# Minibinder design review: a bacterial CoA-binding domain-containing protein

The target is a bacterial CoA-binding domain-containing protein.

Target sequence: MIDKNFLYAIVGASNSKEKYGYKVFKDLLDAGYKVLPINPIEKEILGEKVFSTLSEVKEKIDVVVFVTQPVVTEKILEEVKKIGIKNVWLQPGAQSDAAIAFCKKNNIGCIYDACIMIQRKI

Starting binder sequence: QTLSEYLSSSEFQKILSYAEKKGNYSEKEIKEIKKILRKILSYFKSPSSFEKFLSENPSLKEILKIFEN

All structures and effects on binding described here are computed rather than measured.

## Binder helices 3 and 5

The first candidate changes the starting binder by K35R and I63L, which together enhance predicted affinity. The start has no reliably modelled position on the target. Neither R35 in helix 3 nor L63 in helix 5 touches the target consistently, so contacts do not explain the gain. Both changes are carried forward, and this design becomes the template.

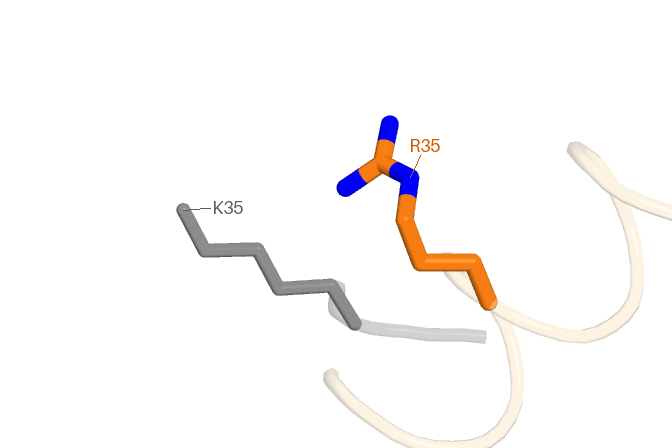
Binder change K35R, with no target residue near enough to draw; close-ups show old side chains in gray, new ones in orange and target residues in blue. Dashes in these pictures mark polar contacts in a single prediction; the text counts only contacts that most of the models share.

Between the template and an F67L candidate, the better predicted binder is the template, by far. F67 in helix 5 only grazes the target's K121 and I122, yet with leucine the binder has no dependable placement. The ring may support the binder's own fold.

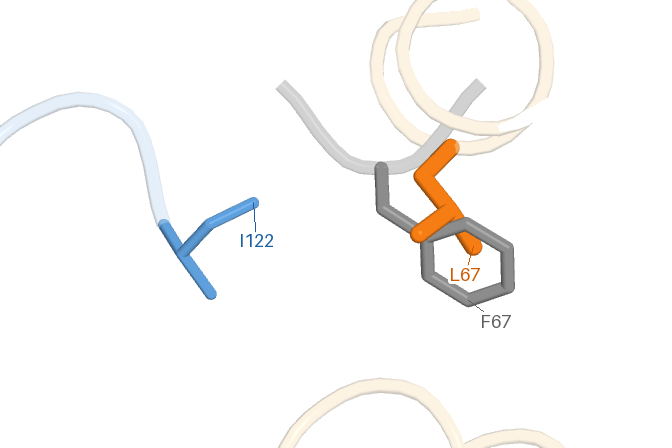
F67L overlaid on the earlier design's pose, beside target I122.

## Helix 4 and its flanking helices

With S48E, predicted affinity rises. S48 in helix 4 has no lasting contact, whereas glutamate hydrogen-bonds to the target's Y20 and forms a salt bridge with its K23. A long, acidic side chain appears well matched to that hydroxyl and positive charge. E48 joins the template.

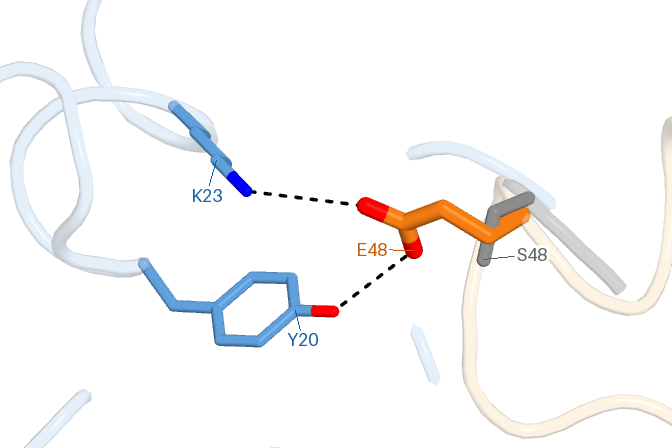
S48E with target Y20 and K23.

An E48L candidate falls far short of the template in modelled binding. Leucine can make neither the hydrogen bond to target Y20 nor the salt bridge to K23, and the docking becomes uncertain. Losing this polar anchor is probably part of the reason.

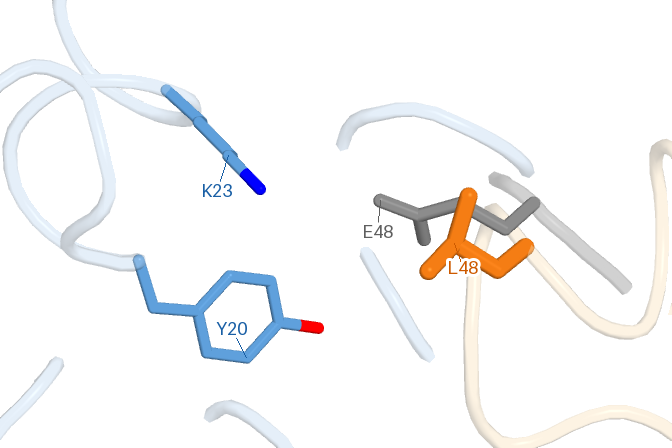
E48L with target Y20 and K23.

Carrying K34E and F67L, the next candidate is expected to bind much more weakly. K34 in helix 3 brushes target I122, as does F67, and no convincing complex emerges once they are replaced. F67L does comparable harm alone, so the effect of K34E remains unknown.

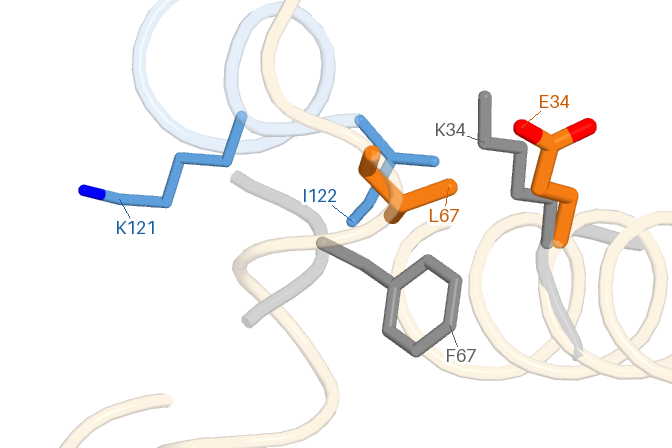
K34E and F67L overlaid on the earlier design's pose, with target K121 and I122.

Under F50Y, predicted binding is about the same. F50 in helix 4 rests against target I118; tyrosine keeps that contact and reaches K121, while binder P47 loses touch with target C115. The gain and loss may cancel, and the template keeps F50.

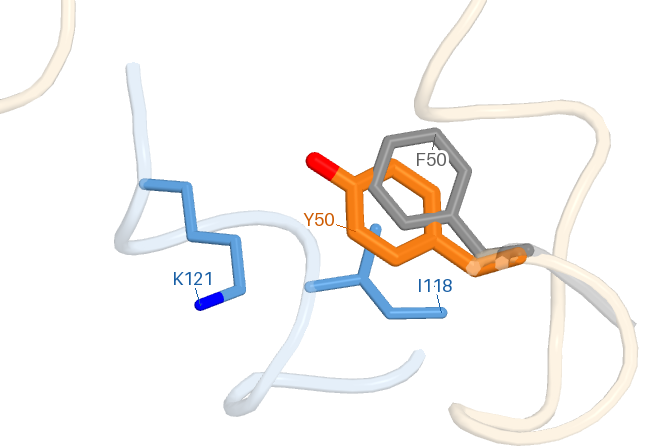
F50Y with target I118 and K121.

Together, R38V and F67V sharply reduce predicted affinity. R38 in helix 3 lies against target I122, and F67 skims K121 and I122. With the shorter valines, the binder finds no clear resting place. Lost bulk is a plausible cause, but the two changes cannot be separated.

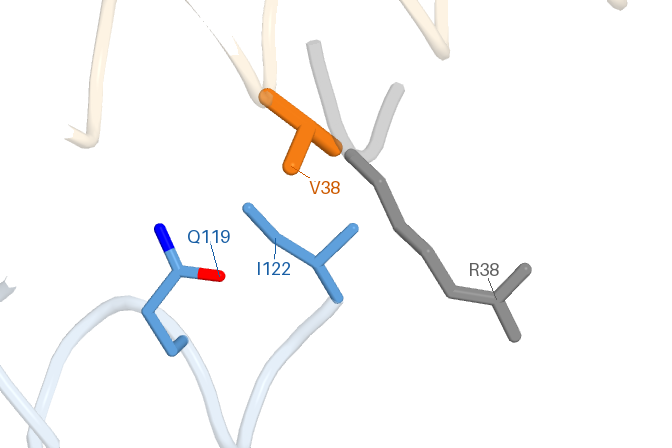
R38V with target Q119 and I122.

## The loop at K45 and the surrounding interface

Of the template and a K45E candidate, the template is predicted to bind better. K45, in the loop between helices 3 and 4, lies along target P92 and D113 and forms a salt bridge with the latter. Glutamate loses the P92 contact and puts a negative charge beside D113, likely turning attraction into repulsion.

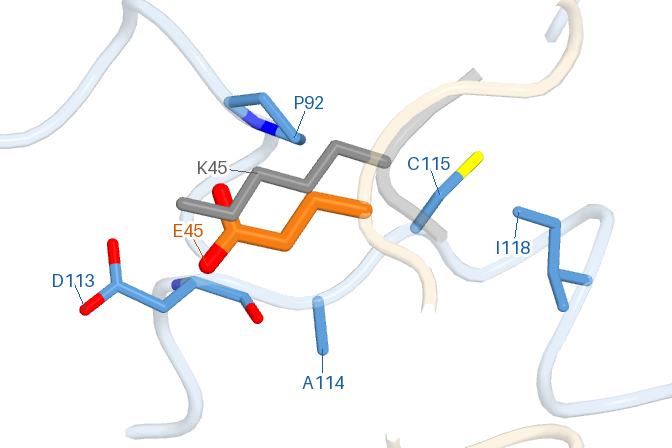
K45E with target P92, D113 and nearby residues.

When R38F and N69K are combined, computed affinity falls steeply. F38 still meets target I122. At the binder's C-terminus, K69 keeps the I122 contact and a main-chain hydrogen bond with target K121, but lacks asparagine's hydrogen bonds to the backbone of R120 and I122. Binder L41 gains side-chain contact with target Q119, while P47 leaves C115. The missing hydrogen bonds may matter, though neither change is isolated.

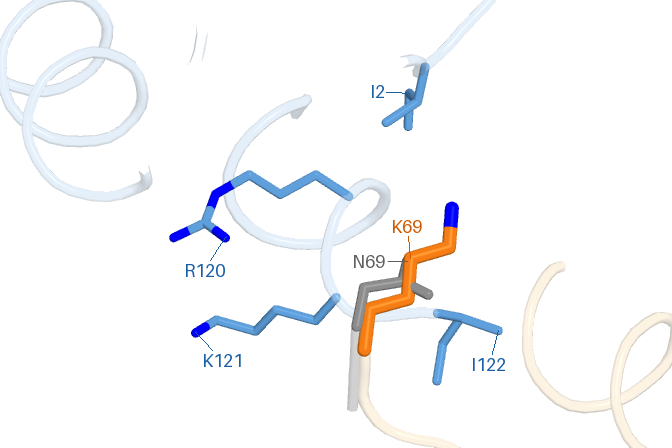
N69K with target R120, K121 and I122.

A candidate with K45F and E48W underperforms the template in predicted binding. F45 touches target P92, D113 and A114, and its backbone hydrogen-bonds to Y20; W48 leans on K23. Binder R38 gains a backbone hydrogen bond to target Q119, and P47 loses C115. The new contacts apparently cannot make up for the salt bridges to D113 and K23 and glutamate's bond to Y20.

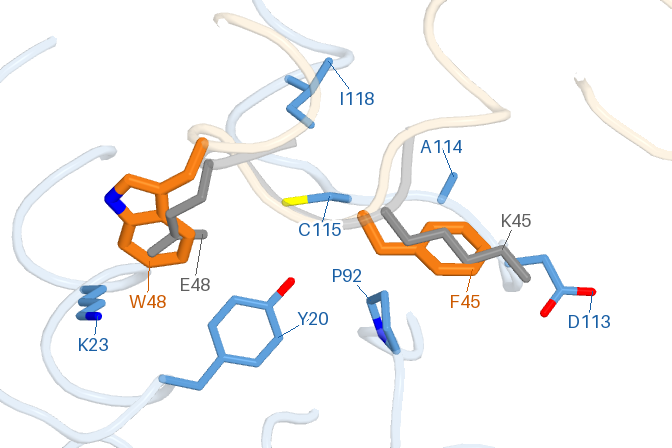
K45F and E48W with target Y20, K23, P92 and D113.

With K45L and P47K, the binder is modelled to hold the target far more weakly, and its position is unresolved. Leucine cannot pair with target D113. P47 in helix 4 normally sits against target C115 and M117, a largely nonpolar patch that may suit compact proline better than charged lysine. Either change could be responsible.

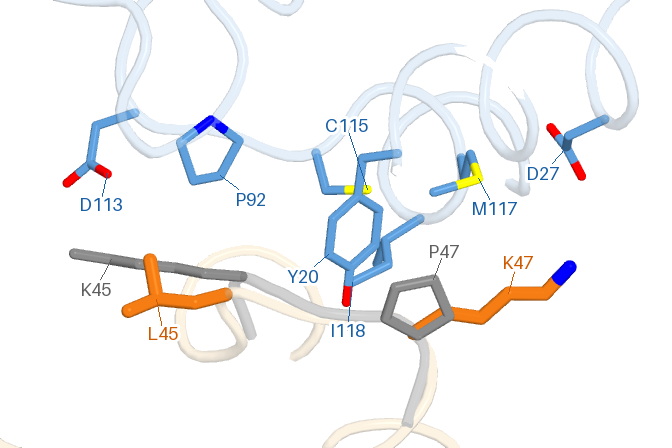
K45L and P47K overlaid on the earlier design's pose, with target D113, C115 and M117.

## Around target I118 and I122, and across to Y20

Under L41F, predicted binding is impaired. L41 in helix 3 nestles against target I118 and I122, with its backbone hydrogen-bonded to Q119. Phenylalanine touches all of them but loses that bond. Binder F50 gains contact with target K121, and F67 settles onto I122 as L64 leaves it, suggesting that the ring disturbs a close fit.

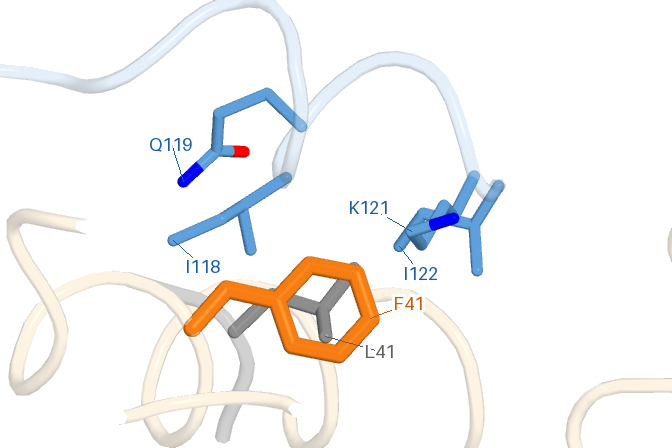
L41F with target I118, Q119 and I122.

The L37D change greatly reduces predicted affinity and leaves no trustworthy binding mode. L37 in helix 3 makes a hydrophobic contact with target I122. Aspartate is shorter and charged, so it is probably costly to bury there, and it also tends to destabilize helices.

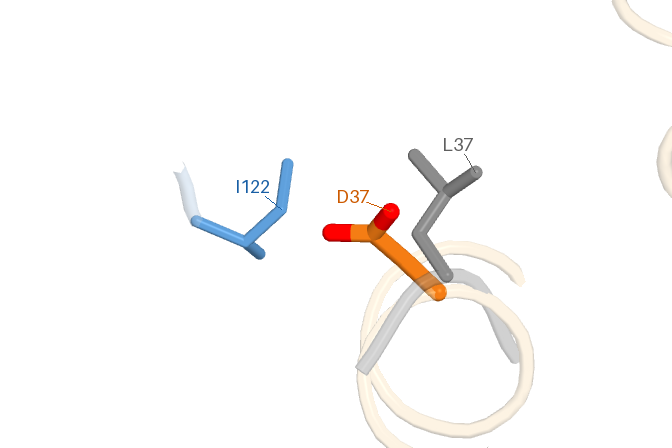
L37D overlaid on the earlier design's pose, beside target I122.

Against a candidate with L41G and P47R, the template is by far the stronger predicted binder. Glycine removes the side chain that meets target I118 and I122, while arginine brings bulk and charge to the site facing C115 and M117. The complex is no longer well defined, and either change could account for that.

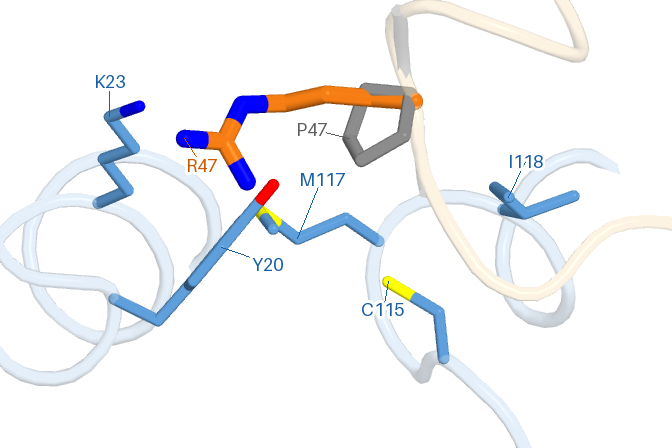
P47R overlaid on the earlier design's pose, with target C115, M117 and nearby residues.

With E48D, expected affinity falls. Aspartate keeps the negative charge but holds neither the hydrogen bond to target Y20 nor the salt bridge to K23. It is one methylene shorter than glutamate, which suggests that reach matters as well as charge.

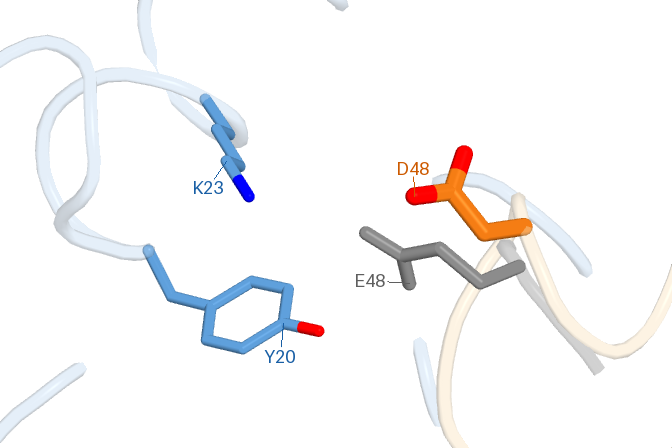
E48D with target Y20 and K23.

A candidate pairing L41I with F50I trails the template in predicted binding. I41 touches target I118, Q119 and I122 but loses the backbone hydrogen bond to Q119. I50 stays against I118, and binder E68 gains contact with target K121. Isoleucine branches close to the backbone and may fit these helical sites less well, though neither change is tested alone.

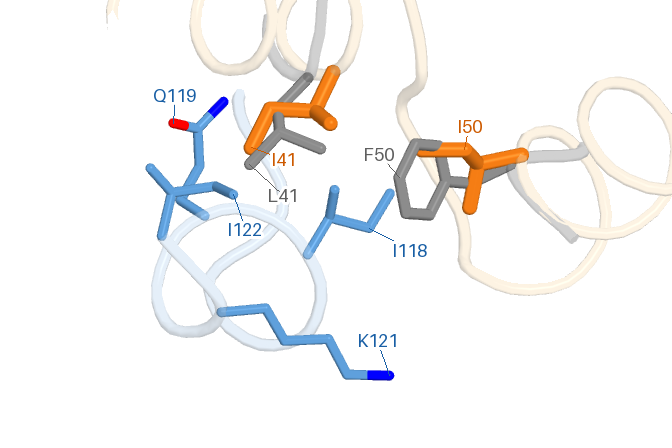
L41I and F50I with target I118, Q119, K121 and I122.

Combining E48N and F50I gives a candidate predicted to bind much more weakly, with no settled orientation. Asparagine lacks both the length and the charge with which E48 engages target Y20 and K23. Isoleucine also replaces the ring facing I118, so the loss cannot be assigned to position 48 alone.

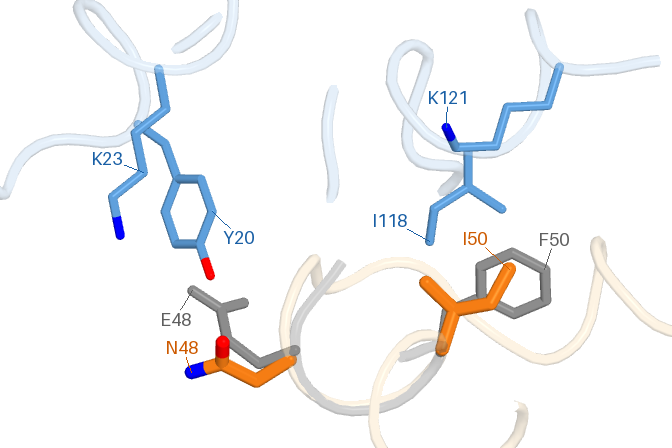
E48N and F50I overlaid on the earlier design's pose, with target Y20, K23 and I118.

Under R38Y, modelled binding is severely impaired. Tyrosine meets target I122 as arginine does, and binder L41 gains side-chain contact with target Q119, so the contacts do not explain the drop. Since the candidates with valine or phenylalanine here also fare poorly, arginine's charge or flexibility may matter.

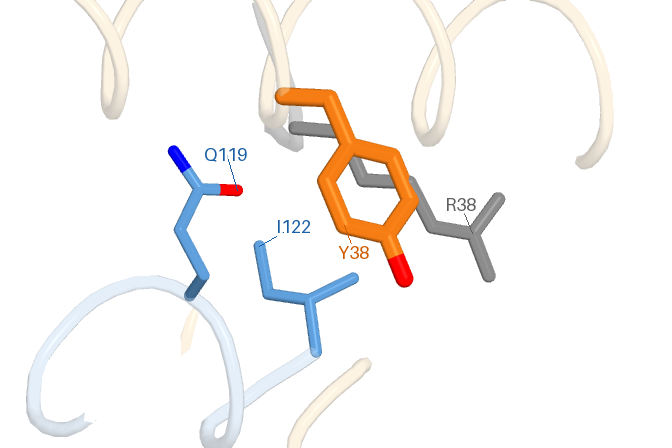
R38Y with target Q119 and I122.

The F50L change enhances predicted affinity. Leucine keeps phenylalanine's contact with target I118 and adds K121. Tyrosine reaches K121 too, but with leucine, binder P47 stays against target C115. A smaller side chain without isoleucine's early branch may fit with less disturbance. L50 enters the template.

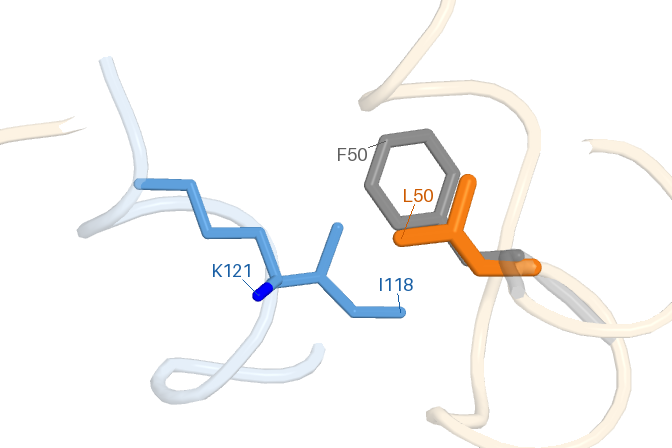
F50L with target I118 and K121.

## What the target wants from a binder

The best design carries K35R, S48E, F50L and I63L. It is predicted to bind far better than the start, through a confidently modelled interface.

Final binder sequence: QTLSEYLSSSEFQKILSYAEKKGNYSEKEIKEIKRILRKILSYFKSPESLEKFLSENPSLKELLKIFEN

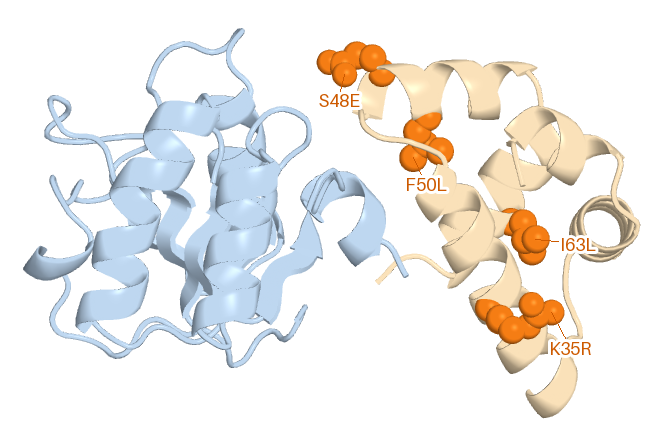
The final complex, with the target in pale blue, the binder in pale orange and side chains that differ from the start as orange spheres.

The predictions favor a hydrophobic cover for target I118 and I122. Binder L41 meets both, L50 meets I118 and K121, and L37, L64, K34 and R38 gather around I122. Nearby, P47 rests against target C115 and M117. Leucine is the preferred side chain among those tried at 37, 41 and 50.

Around this patch, the predictions favor complementary charges: lysine at 45 for target D113, and glutamate at 48, long enough to reach target Y20 and K23. Binder E68 also forms a salt bridge with target K121, and N69 hydrogen-bonds to the target backbone from R120 to I122. R38 and F67 are worth keeping, although their contacts do not explain their apparent importance.

Single changes argue against aspartate at 37, tyrosine at 38, phenylalanine at 41, glutamate at 45, leucine or aspartate at 48, and leucine at 67. Basic residues at 47 and 69 also look unfavorable, but that evidence comes only from paired changes.